How does a protein grip a surface made of small side chains, exposed backbone and a few charges? Alanine and valine offer little to bury, and any polar group that gives up water needs a partner in return. That is the problem posed by this patch of strands and loops on a DUF5018 domain-containing protein from Bacteroidota.

The target sequence is: MYAYPSSDSNKTDITAFSLLNEKGENVVIESKIDSETGTITVKATPGTSLNRLVPRAAVSEGVVIEPIMGTYTDFSSPVSYTLIAGNRTTKQTWTISVSF

Our binder is a nanobody, and it starts as: EVQLVESGGGLVQAGGSLRLSCAASGFTVSSNDMYWYRQAPGKEREWVAAIFKGGNTYYADSVKGRFTISRDNSKNTVYLQMNSLKPEDTAVYYCNVFIVLPGGFIKRYWGQGTQVTVSS

Predicted structure:
């Protein structure tokens, strides 16, 4: 029986971000990711309803995201997630804003 | 294993044309949204064009009307036709895909890039 080891990583990066509509279709034309400010600006496909999108991200290895990402989420106003590094002590809040 | 290999870059005079290719392996191009990015010296990598799995295409304002993204599903390859090239188009061009992994995570894959140099 092995224990799940803590990681030494202090990384809390988002390196890619996508949003799916209710049909499971990607709606992200462009995502601008700024790790210094912890912000993502998303350009969505025209006509997308922003109130029930499913976010997905590529994150640093070992990161835990709170609250859980991957449920229907309302992006008509900015949404925030806290990324907790593999070391479980380094944390960064990320804010995602979506426009057309 | 997912791999993307760009080719077709080179030196071209302003006003000229080039066609870039992105040969993909380890996944099906027609089942994924595919992107072109570019990175000029001293600048951040910037989005250029996208072709979504349903066939819709999108372009950055700086390339609209000059560049065309397309794909050939039988060759599992994405193309970027670049016309009316300008010196400011000089950059390394990368293709890119996001793949959904088990557990709902995504992973972004990049090719090695192909250099485009536009001389005046």
């Amino acid at each position: 029986m092995y224990a799940y080891p803590s990681s030494d990583s202090n990384k809390t990066d988002i390196t890619a971000f996508s949003l799916l509509n209710e049909k499971g279709e990607n709606v992200v034309i462009e995502s601008k990711i700024d790790s210094e400010t912890g912000t993502i600006t998303v350009k969505a496909t025209p006509g997308t309803s922003l109130n029930r999108l499913v976010p997905r991200a590529a994150v640093s290895e070992g990161v835990v995201i709170e609250p859980i990402m991957g449920t229907y989420t309302d992006f008509s106003s900015p949404v925030s997630y806290t990324l907790i590094a593999g070391n479980r002590t380094t944390k960064q809040t990320w804010t995602i804003s979506v426009s057309f | 294993e997912v791999q993307l290999v760009e080719s077709g870059g080179g030196l071209v005079q302003a006003g000229g044309s080039l066609r870039l290719s992105c040969a993909a392996s380890g996944f099906t191009v027609s089942s994924n949204d595919m992107y072109w990015y570019r990175q000029a010296p001293g600048k951040e990598r910037e989005w250029v064009a996208a072709i979504f799995k349903g066939g819709n295409t999108y372009y950055a304002d700086s390339v609209k009307g000059r560049f065309t993204i397309s794909r050939d599903n039988s060759k599992n390859t994405v193309y970027l036709q670049m016309n009316s090239l300008k010196p400011e188009d000089t950059a390394v061009y990368y293709c890119n895909v996001f793949i959904v992994l088990p557990g709902g995570f995504i992973k972004r894959y990049w090719g090695q890039g192909t250099q485009v140099t536009v001389s005046s």

We number residues sequentially along each chain, without an antibody numbering scheme. Every complex here is a computer model, and every binding outcome is a prediction drawn from such models.

At the outset, the binder's D33 and Y35 hydrogen-bond to the target's N26, and Y35 also bonds to the backbone of V28. The binder's W47, F52 and Y58 cover the neighboring surface, around target I29, E30 and T45. From CDR3, F98, I106 and R108 gather at target A16. Each mutant is compared with the incumbent, the best design up to that point, and every swap is in the binder.

We begin in CDR2 with Y58→S, a large predicted loss. The tyrosine rests against target I29 and T45, whereas with serine the model cannot place the binder reliably. Serine keeps a hydroxyl but lacks the ring, so the missing hydrophobic surface is the likely cause.

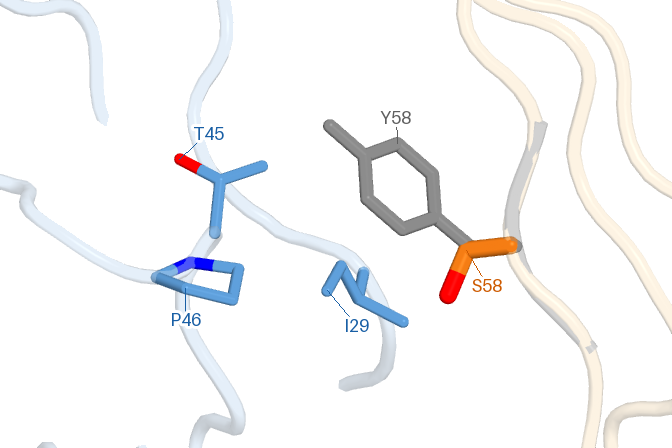
Y58→S laid onto the earlier pose near target I29, T45 and P46, with the old side chain gray, the new one orange and target residues blue. These views use one predicted model apiece and draw its polar contacts as dashes; the text goes by what most predictions agree on, which may be fewer bonds.

F52→L, in the same loop, is predicted to impair binding severely. The phenylalanine lies against target N26 and T45, and the leucine mutant finds no dependable arrangement. Leucine is hydrophobic too, which suggests that the breadth and flatness of the ring matter.

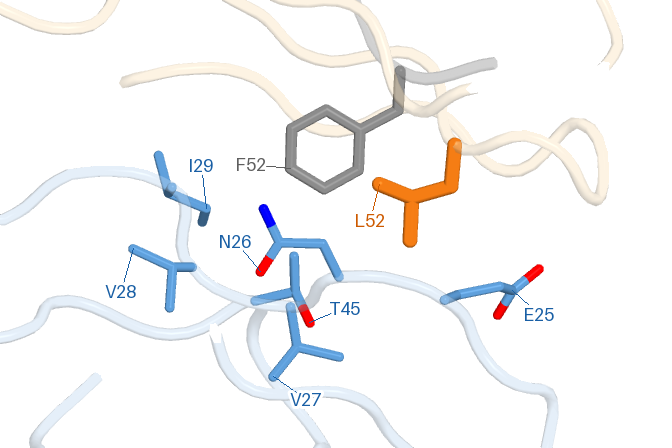
F52→L beside target E25 through I29 and T45.

With Y58→H, the mutant is far inferior by the score. Tyrosine's contact with target I29 and T45 gives way to an uncertain docking. Histidine is aromatic, but probably too small and polar to cover that surface.

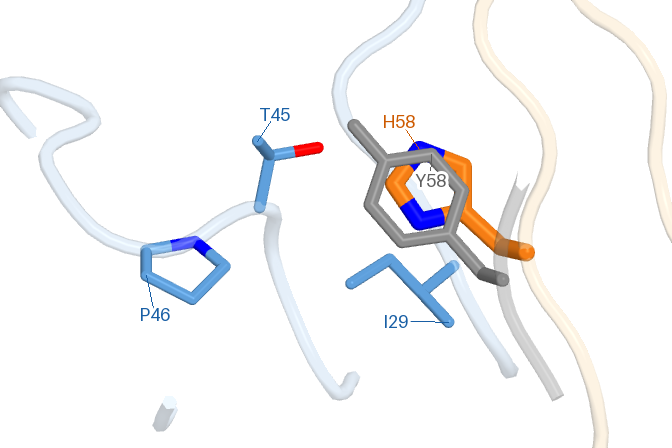
Y58→H with target I29, T45 and P46.

In CDR3, I106→P is predicted to destabilize the complex greatly. Isoleucine nestles among target A16, F17, R56, A57 and A58, and with proline no trustworthy placement emerges. Proline shortens the side chain's reach and constrains the backbone, and either could spoil the fit.

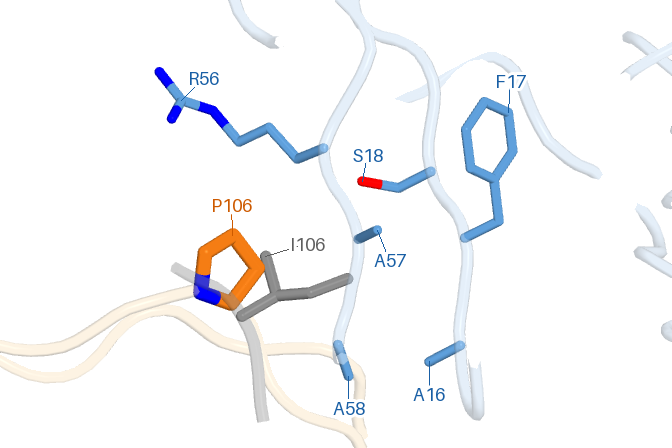
I106→P laid onto the earlier pose, with target A16 to S18 and R56 to A58.

Next comes a pair, D33→N/V100→E, and it brings a predicted gain. In CDR1, aspartate's hydrogen bond to target N26 becomes a bond from asparagine to that residue's backbone. In CDR3, the valine has no lasting contact, while glutamate forms a salt bridge with target R56. Elsewhere, the binder's Y35 gives up its bond to N26, and I106 gains a backbone-to-backbone hydrogen bond with target A57. The charge pairing is an attractive explanation, but we cannot divide the credit between swaps made together. Both go forward in the new incumbent.

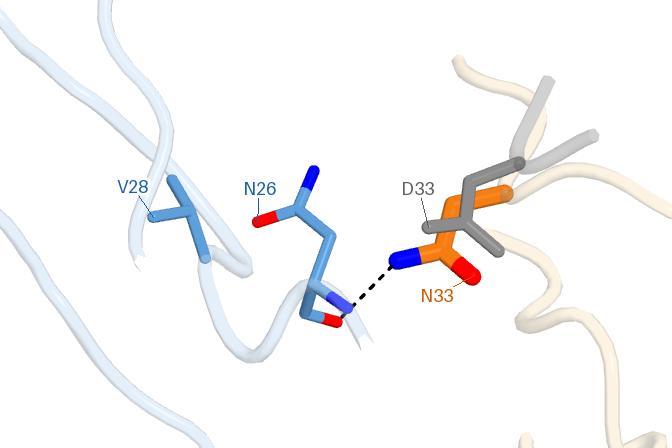
D33→N beside target N26 and V28.

I106→L produces a large predicted loss. Leucine still meets target A16, F17, R56 and A57, but trades A58 for S18 and lacks the backbone bond to A57, and the binder shifts. These side chains are isomers, so the site appears to care about shape, perhaps favoring isoleucine's branch close to the backbone.

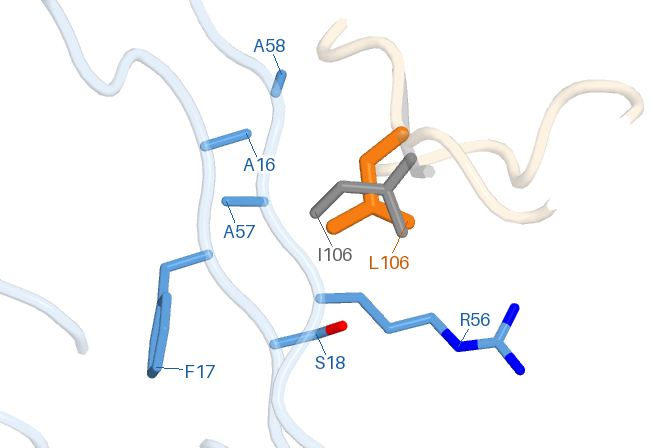
I106→L among target A16 to S18 and R56 to A58.

Now take Y35→I/F98→R, which is predicted to impair binding badly. The incumbent's Y35 bonds to the backbone of target V28 and leans on I29, while F98 touches A16. The mutant has no reliable docking. Isoleucine cannot supply tyrosine's hydrogen bond, and arginine brings a charge toward a small nonpolar residue, so either swap could be responsible.

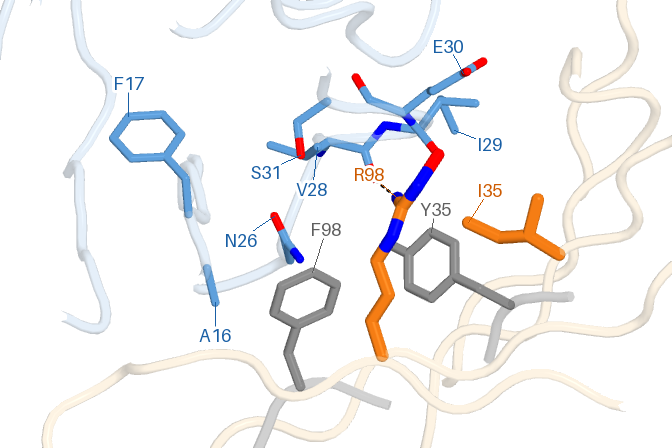
Y35→I/F98→R near target A16, F17, N26 and V28 to S31.

S31→T, in CDR1, leaves predicted binding essentially unchanged. Neither side chain keeps up any contact with the target. The backbone bond from binder I106 to target A57 disappears at no evident cost, which cautions us against giving it much weight. The incumbent keeps its serine.

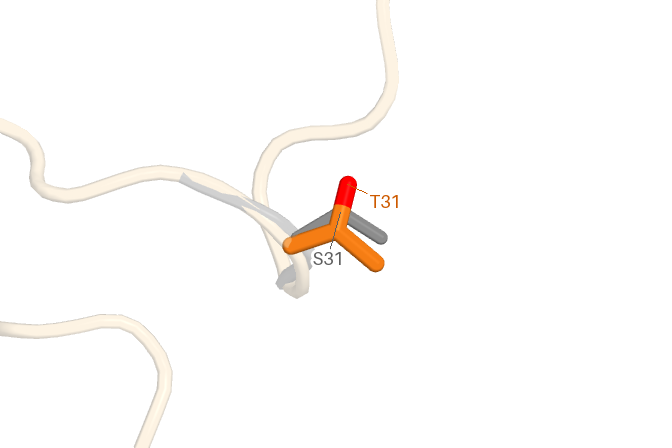
S31→T, with no target residue close enough to draw.

We try I106→P again, now alongside N33 and E100, and the mutant is far inferior by the score. Proline only grazes target A57 and A58, leaving the rest of isoleucine's niche, and it has no backbone NH to donate. The binder moves, and its Y35 comes away from target I29. This suggests that position 106 helps seat the whole interface.

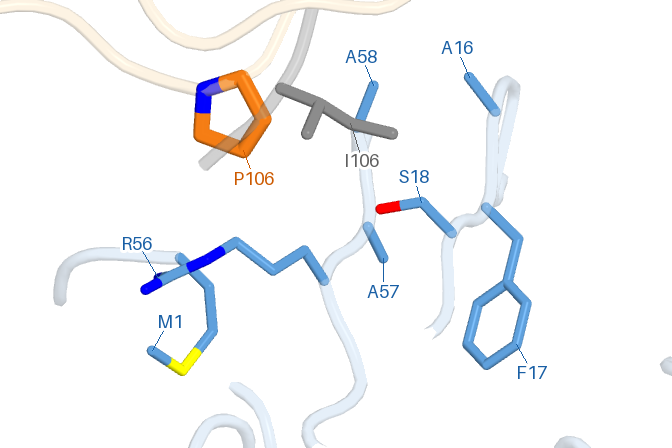
I106→P with target M1, A16 to S18 and R56 to A58.

F52→H is predicted to destabilize the complex. In this incumbent, phenylalanine spans target V27, V28, I29 and T45. Histidine keeps V27 and hydrogen-bonds to the backbone of V28, but lets go of I29 and T45, and binder Y58 loses T45 as well. The new bond apparently cannot pay for the lost nonpolar contact.

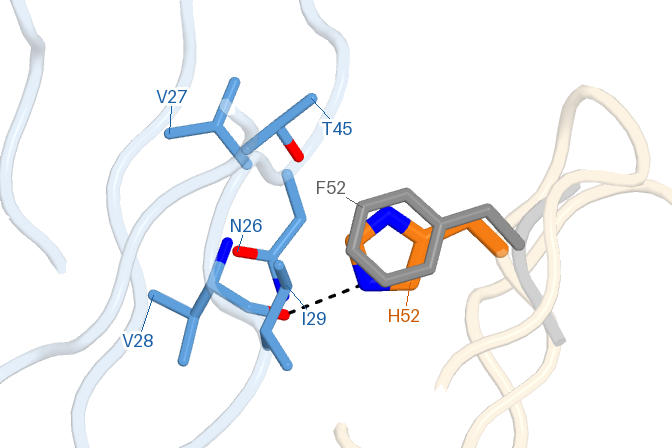
F52→H beside target N26 to I29 and T45.

For F52→R, the predicted loss is large. The ring's spread over target V27 to I29 and T45 is replaced by no well-defined binding mode. A flexible, charged side chain seems a poor match for this largely hydrophobic patch.

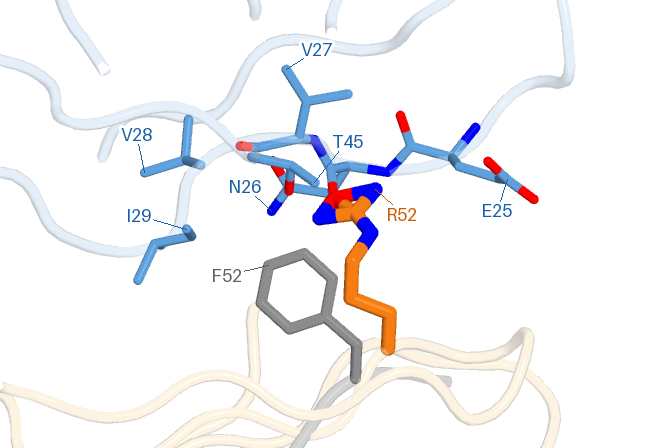
F52→R near target E25 through I29 and T45.

Back in CDR3, F98→N is predicted to improve binding. Phenylalanine sits against target A16, while asparagine only brushes A16 and S18. Meanwhile, the binder's R108 gains a hydrogen bond to the backbone of target T15. Removing the ring may let the loop settle better, though the contacts do not establish that. N98 joins the incumbent.

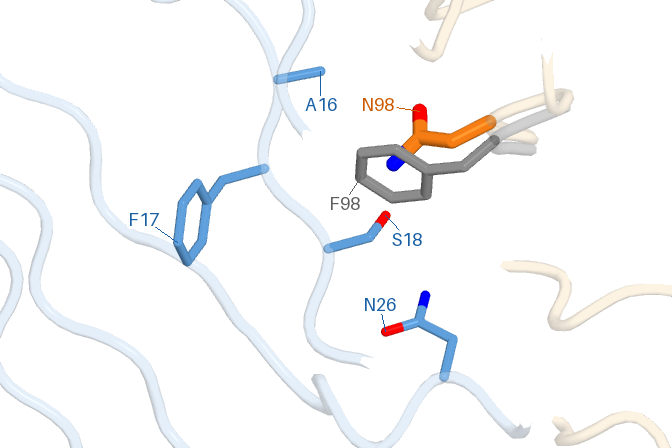
F98→N with target A16, F17, S18 and N26.

Y35→R/Y58→I is predicted to destabilize the complex sharply. Both tyrosines touch target I29, with Y35 also bonding to the V28 backbone and Y58 reaching T45. Without them, the model cannot settle on a position. This fits the earlier results at 58, but does not isolate the cost at 35.

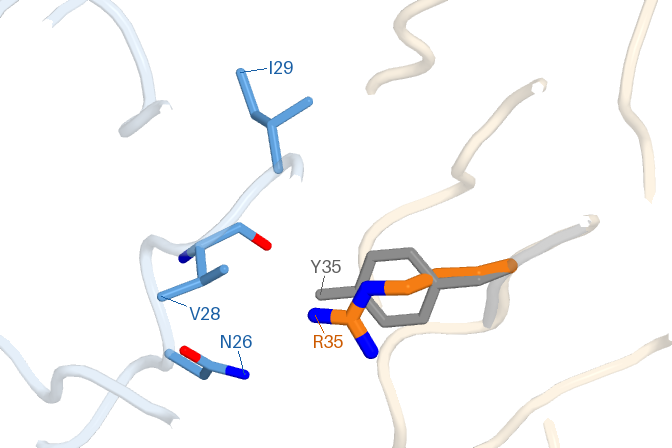
Y35→R laid onto the earlier pose beside target N26, V28 and I29.

The CDR3 swap F105→G is inferior by the score. Phenylalanine makes only glancing contact with target A57 and V59, and glycine ends up skimming the target's S31 and I33 as the binder shifts. Binder F52 loses its contact with target V28, and E100 and I106 no longer press against R56. Glycine's flexibility may loosen a loop that positions other residues.

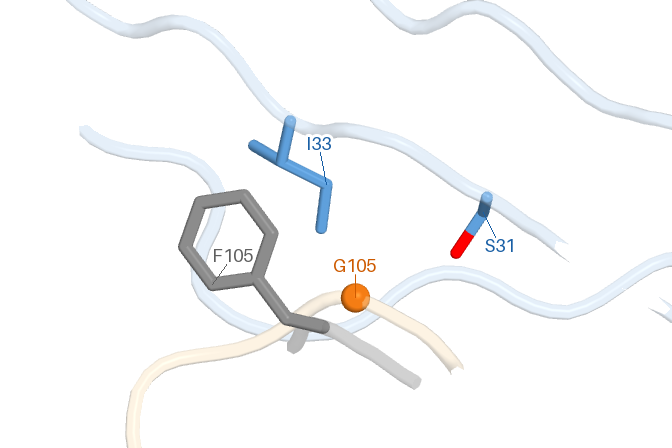
F105→G, with the old binder laid onto the new pose, near target S31 and I33.

F52→P/F105→S gives a large predicted loss. The swaps remove the ring that covers target V27 to I29 and T45, along with the one that skirts A57 and V59, and the docking becomes uncertain. Both positions have already proved sensitive, so both may contribute.

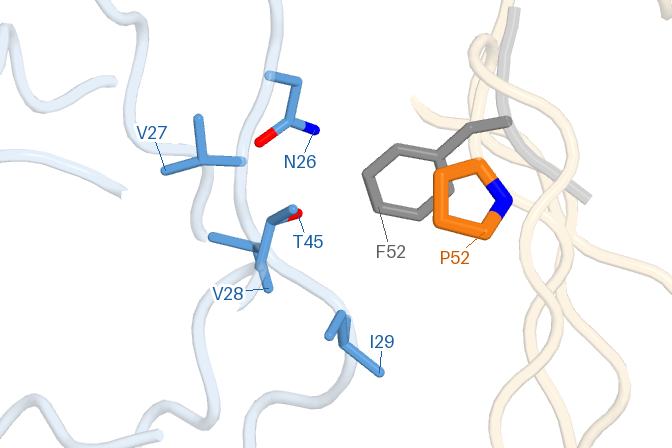
F52→P beside target N26 to I29 and T45.

With G104→R, also in CDR3, predicted binding stays about level. Glycine lightly touches target R56 and A57, whereas arginine reaches G70, lying against it and bonding to its backbone. The added contact may be offset by the cost of ordering a long side chain. The incumbent stands.

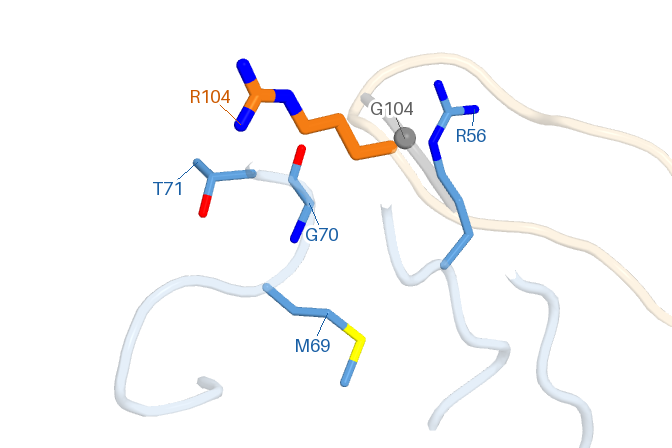
G104→R with target R56, M69, G70 and T71.

N98→Q/I106→P is predicted to impair binding heavily. Glutamine exchanges asparagine's light touch on target A16 and S18 for a hydrogen bond to N26, while proline holds none of isoleucine's contacts. In the shifted complex, binder Y37 bonds to the target's I29 backbone, W47 moves from target E30 to P46, and F52 leaves target V28 and gains E25. The binder's Y35 also loses its bond to V28. Proline is the likelier culprit given its showing alone, and glutamine's own effect remains unknown.

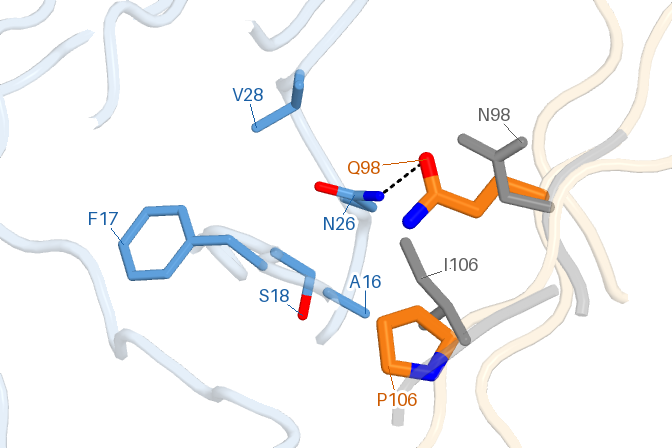
N98→Q/I106→P, with the old binder laid onto the new pose, near target A16 to S18, N26 and V28.

R108→E reverses a charge in CDR3 and is predicted to stabilize the complex. Arginine bonds to the backbone of target T15 and touches A16. Glutamate hydrogen-bonds to T15 and lies against both residues. No salt bridge appears, so a snugger fit of the shorter side chain against the threonine is a plausible reason. E108 is carried forward.

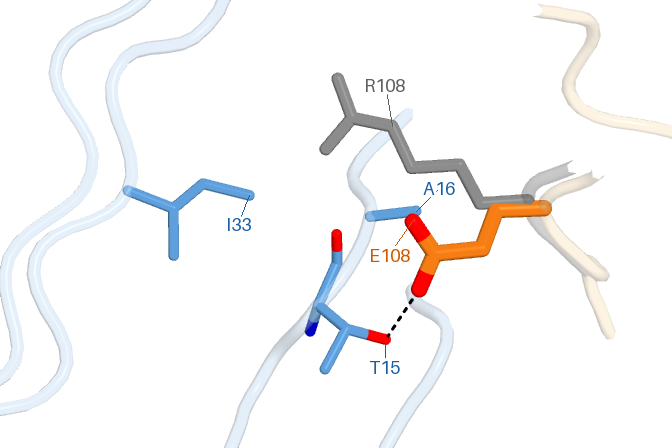
R108→E with target T15, A16 and I33.

G104→K yields neither a clear predicted gain nor a loss. Where glycine just grazes target R56, lysine lies along R56 and G70, and binder F105 picks up target Y4. As with arginine here, more contact brings no evident advantage, and we keep glycine.

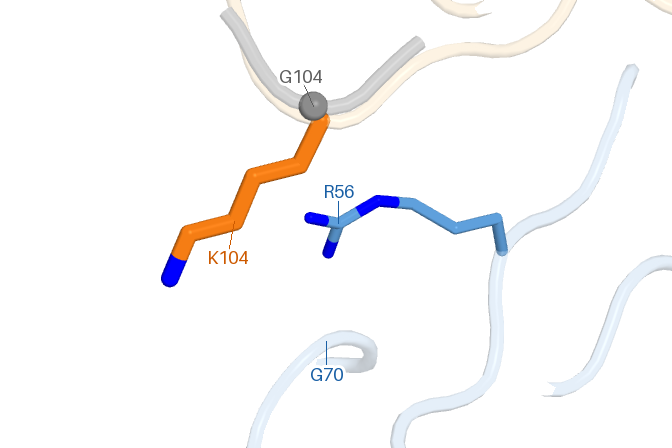
G104→K beside target R56 and G70.

The best design overall therefore carries D33→N/F98→N/V100→E/R108→E. It is far superior to the start by the score, and its interface is modeled with confidence.

Its sequence is: EVQLVESGGGLVQAGGSLRLSCAASGFTVSSNNMYWYRQAPGKEREWVAAIFKGGNTYYADSVKGRFTISRDNSKNTVYLQMNSLKPEDTAVYYCNVNIELPGGFIKEYWGQGTQVTVSS

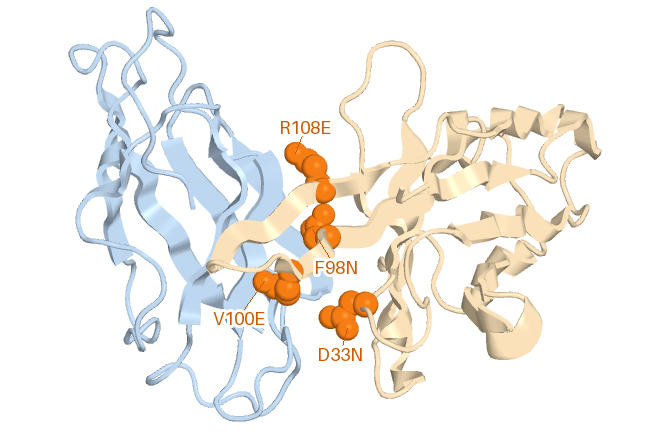
The final complex, with the target pale blue, the binder pale orange and side chains that differ from the start as orange spheres.

So what does this target want? The predictions favor broad aromatic side chains over its V27 to I29 stretch and T45, with phenylalanine at binder position 52 and tyrosine at 58. Binder Y35 adds a bond to the target's V28 backbone, and W47 covers I29 and E30, although Y35 is only ever swapped in pairs and W47 is untested. Between target A16, F17 and R56 to A58, the preference is for isoleucine at binder position 106, where even leucine fares much worse.

Around these hydrophobic contacts, the models favor well-placed polar groups. The binder's E108 meets target T15, and a modest asparagine suits position 98 better than phenylalanine. Binder N33 at the target's N26 backbone and E100 opposite R56 are supported as a pair.

The predictions argue against smaller, more polar or nonaromatic replacements at binder positions 52 and 58, proline at 106 and glycine at 105. They show no benefit from threonine at 31 or long basic side chains at 104. An extra contact seems worth having only when it improves the fit while leaving the hydrophobic anchors seated.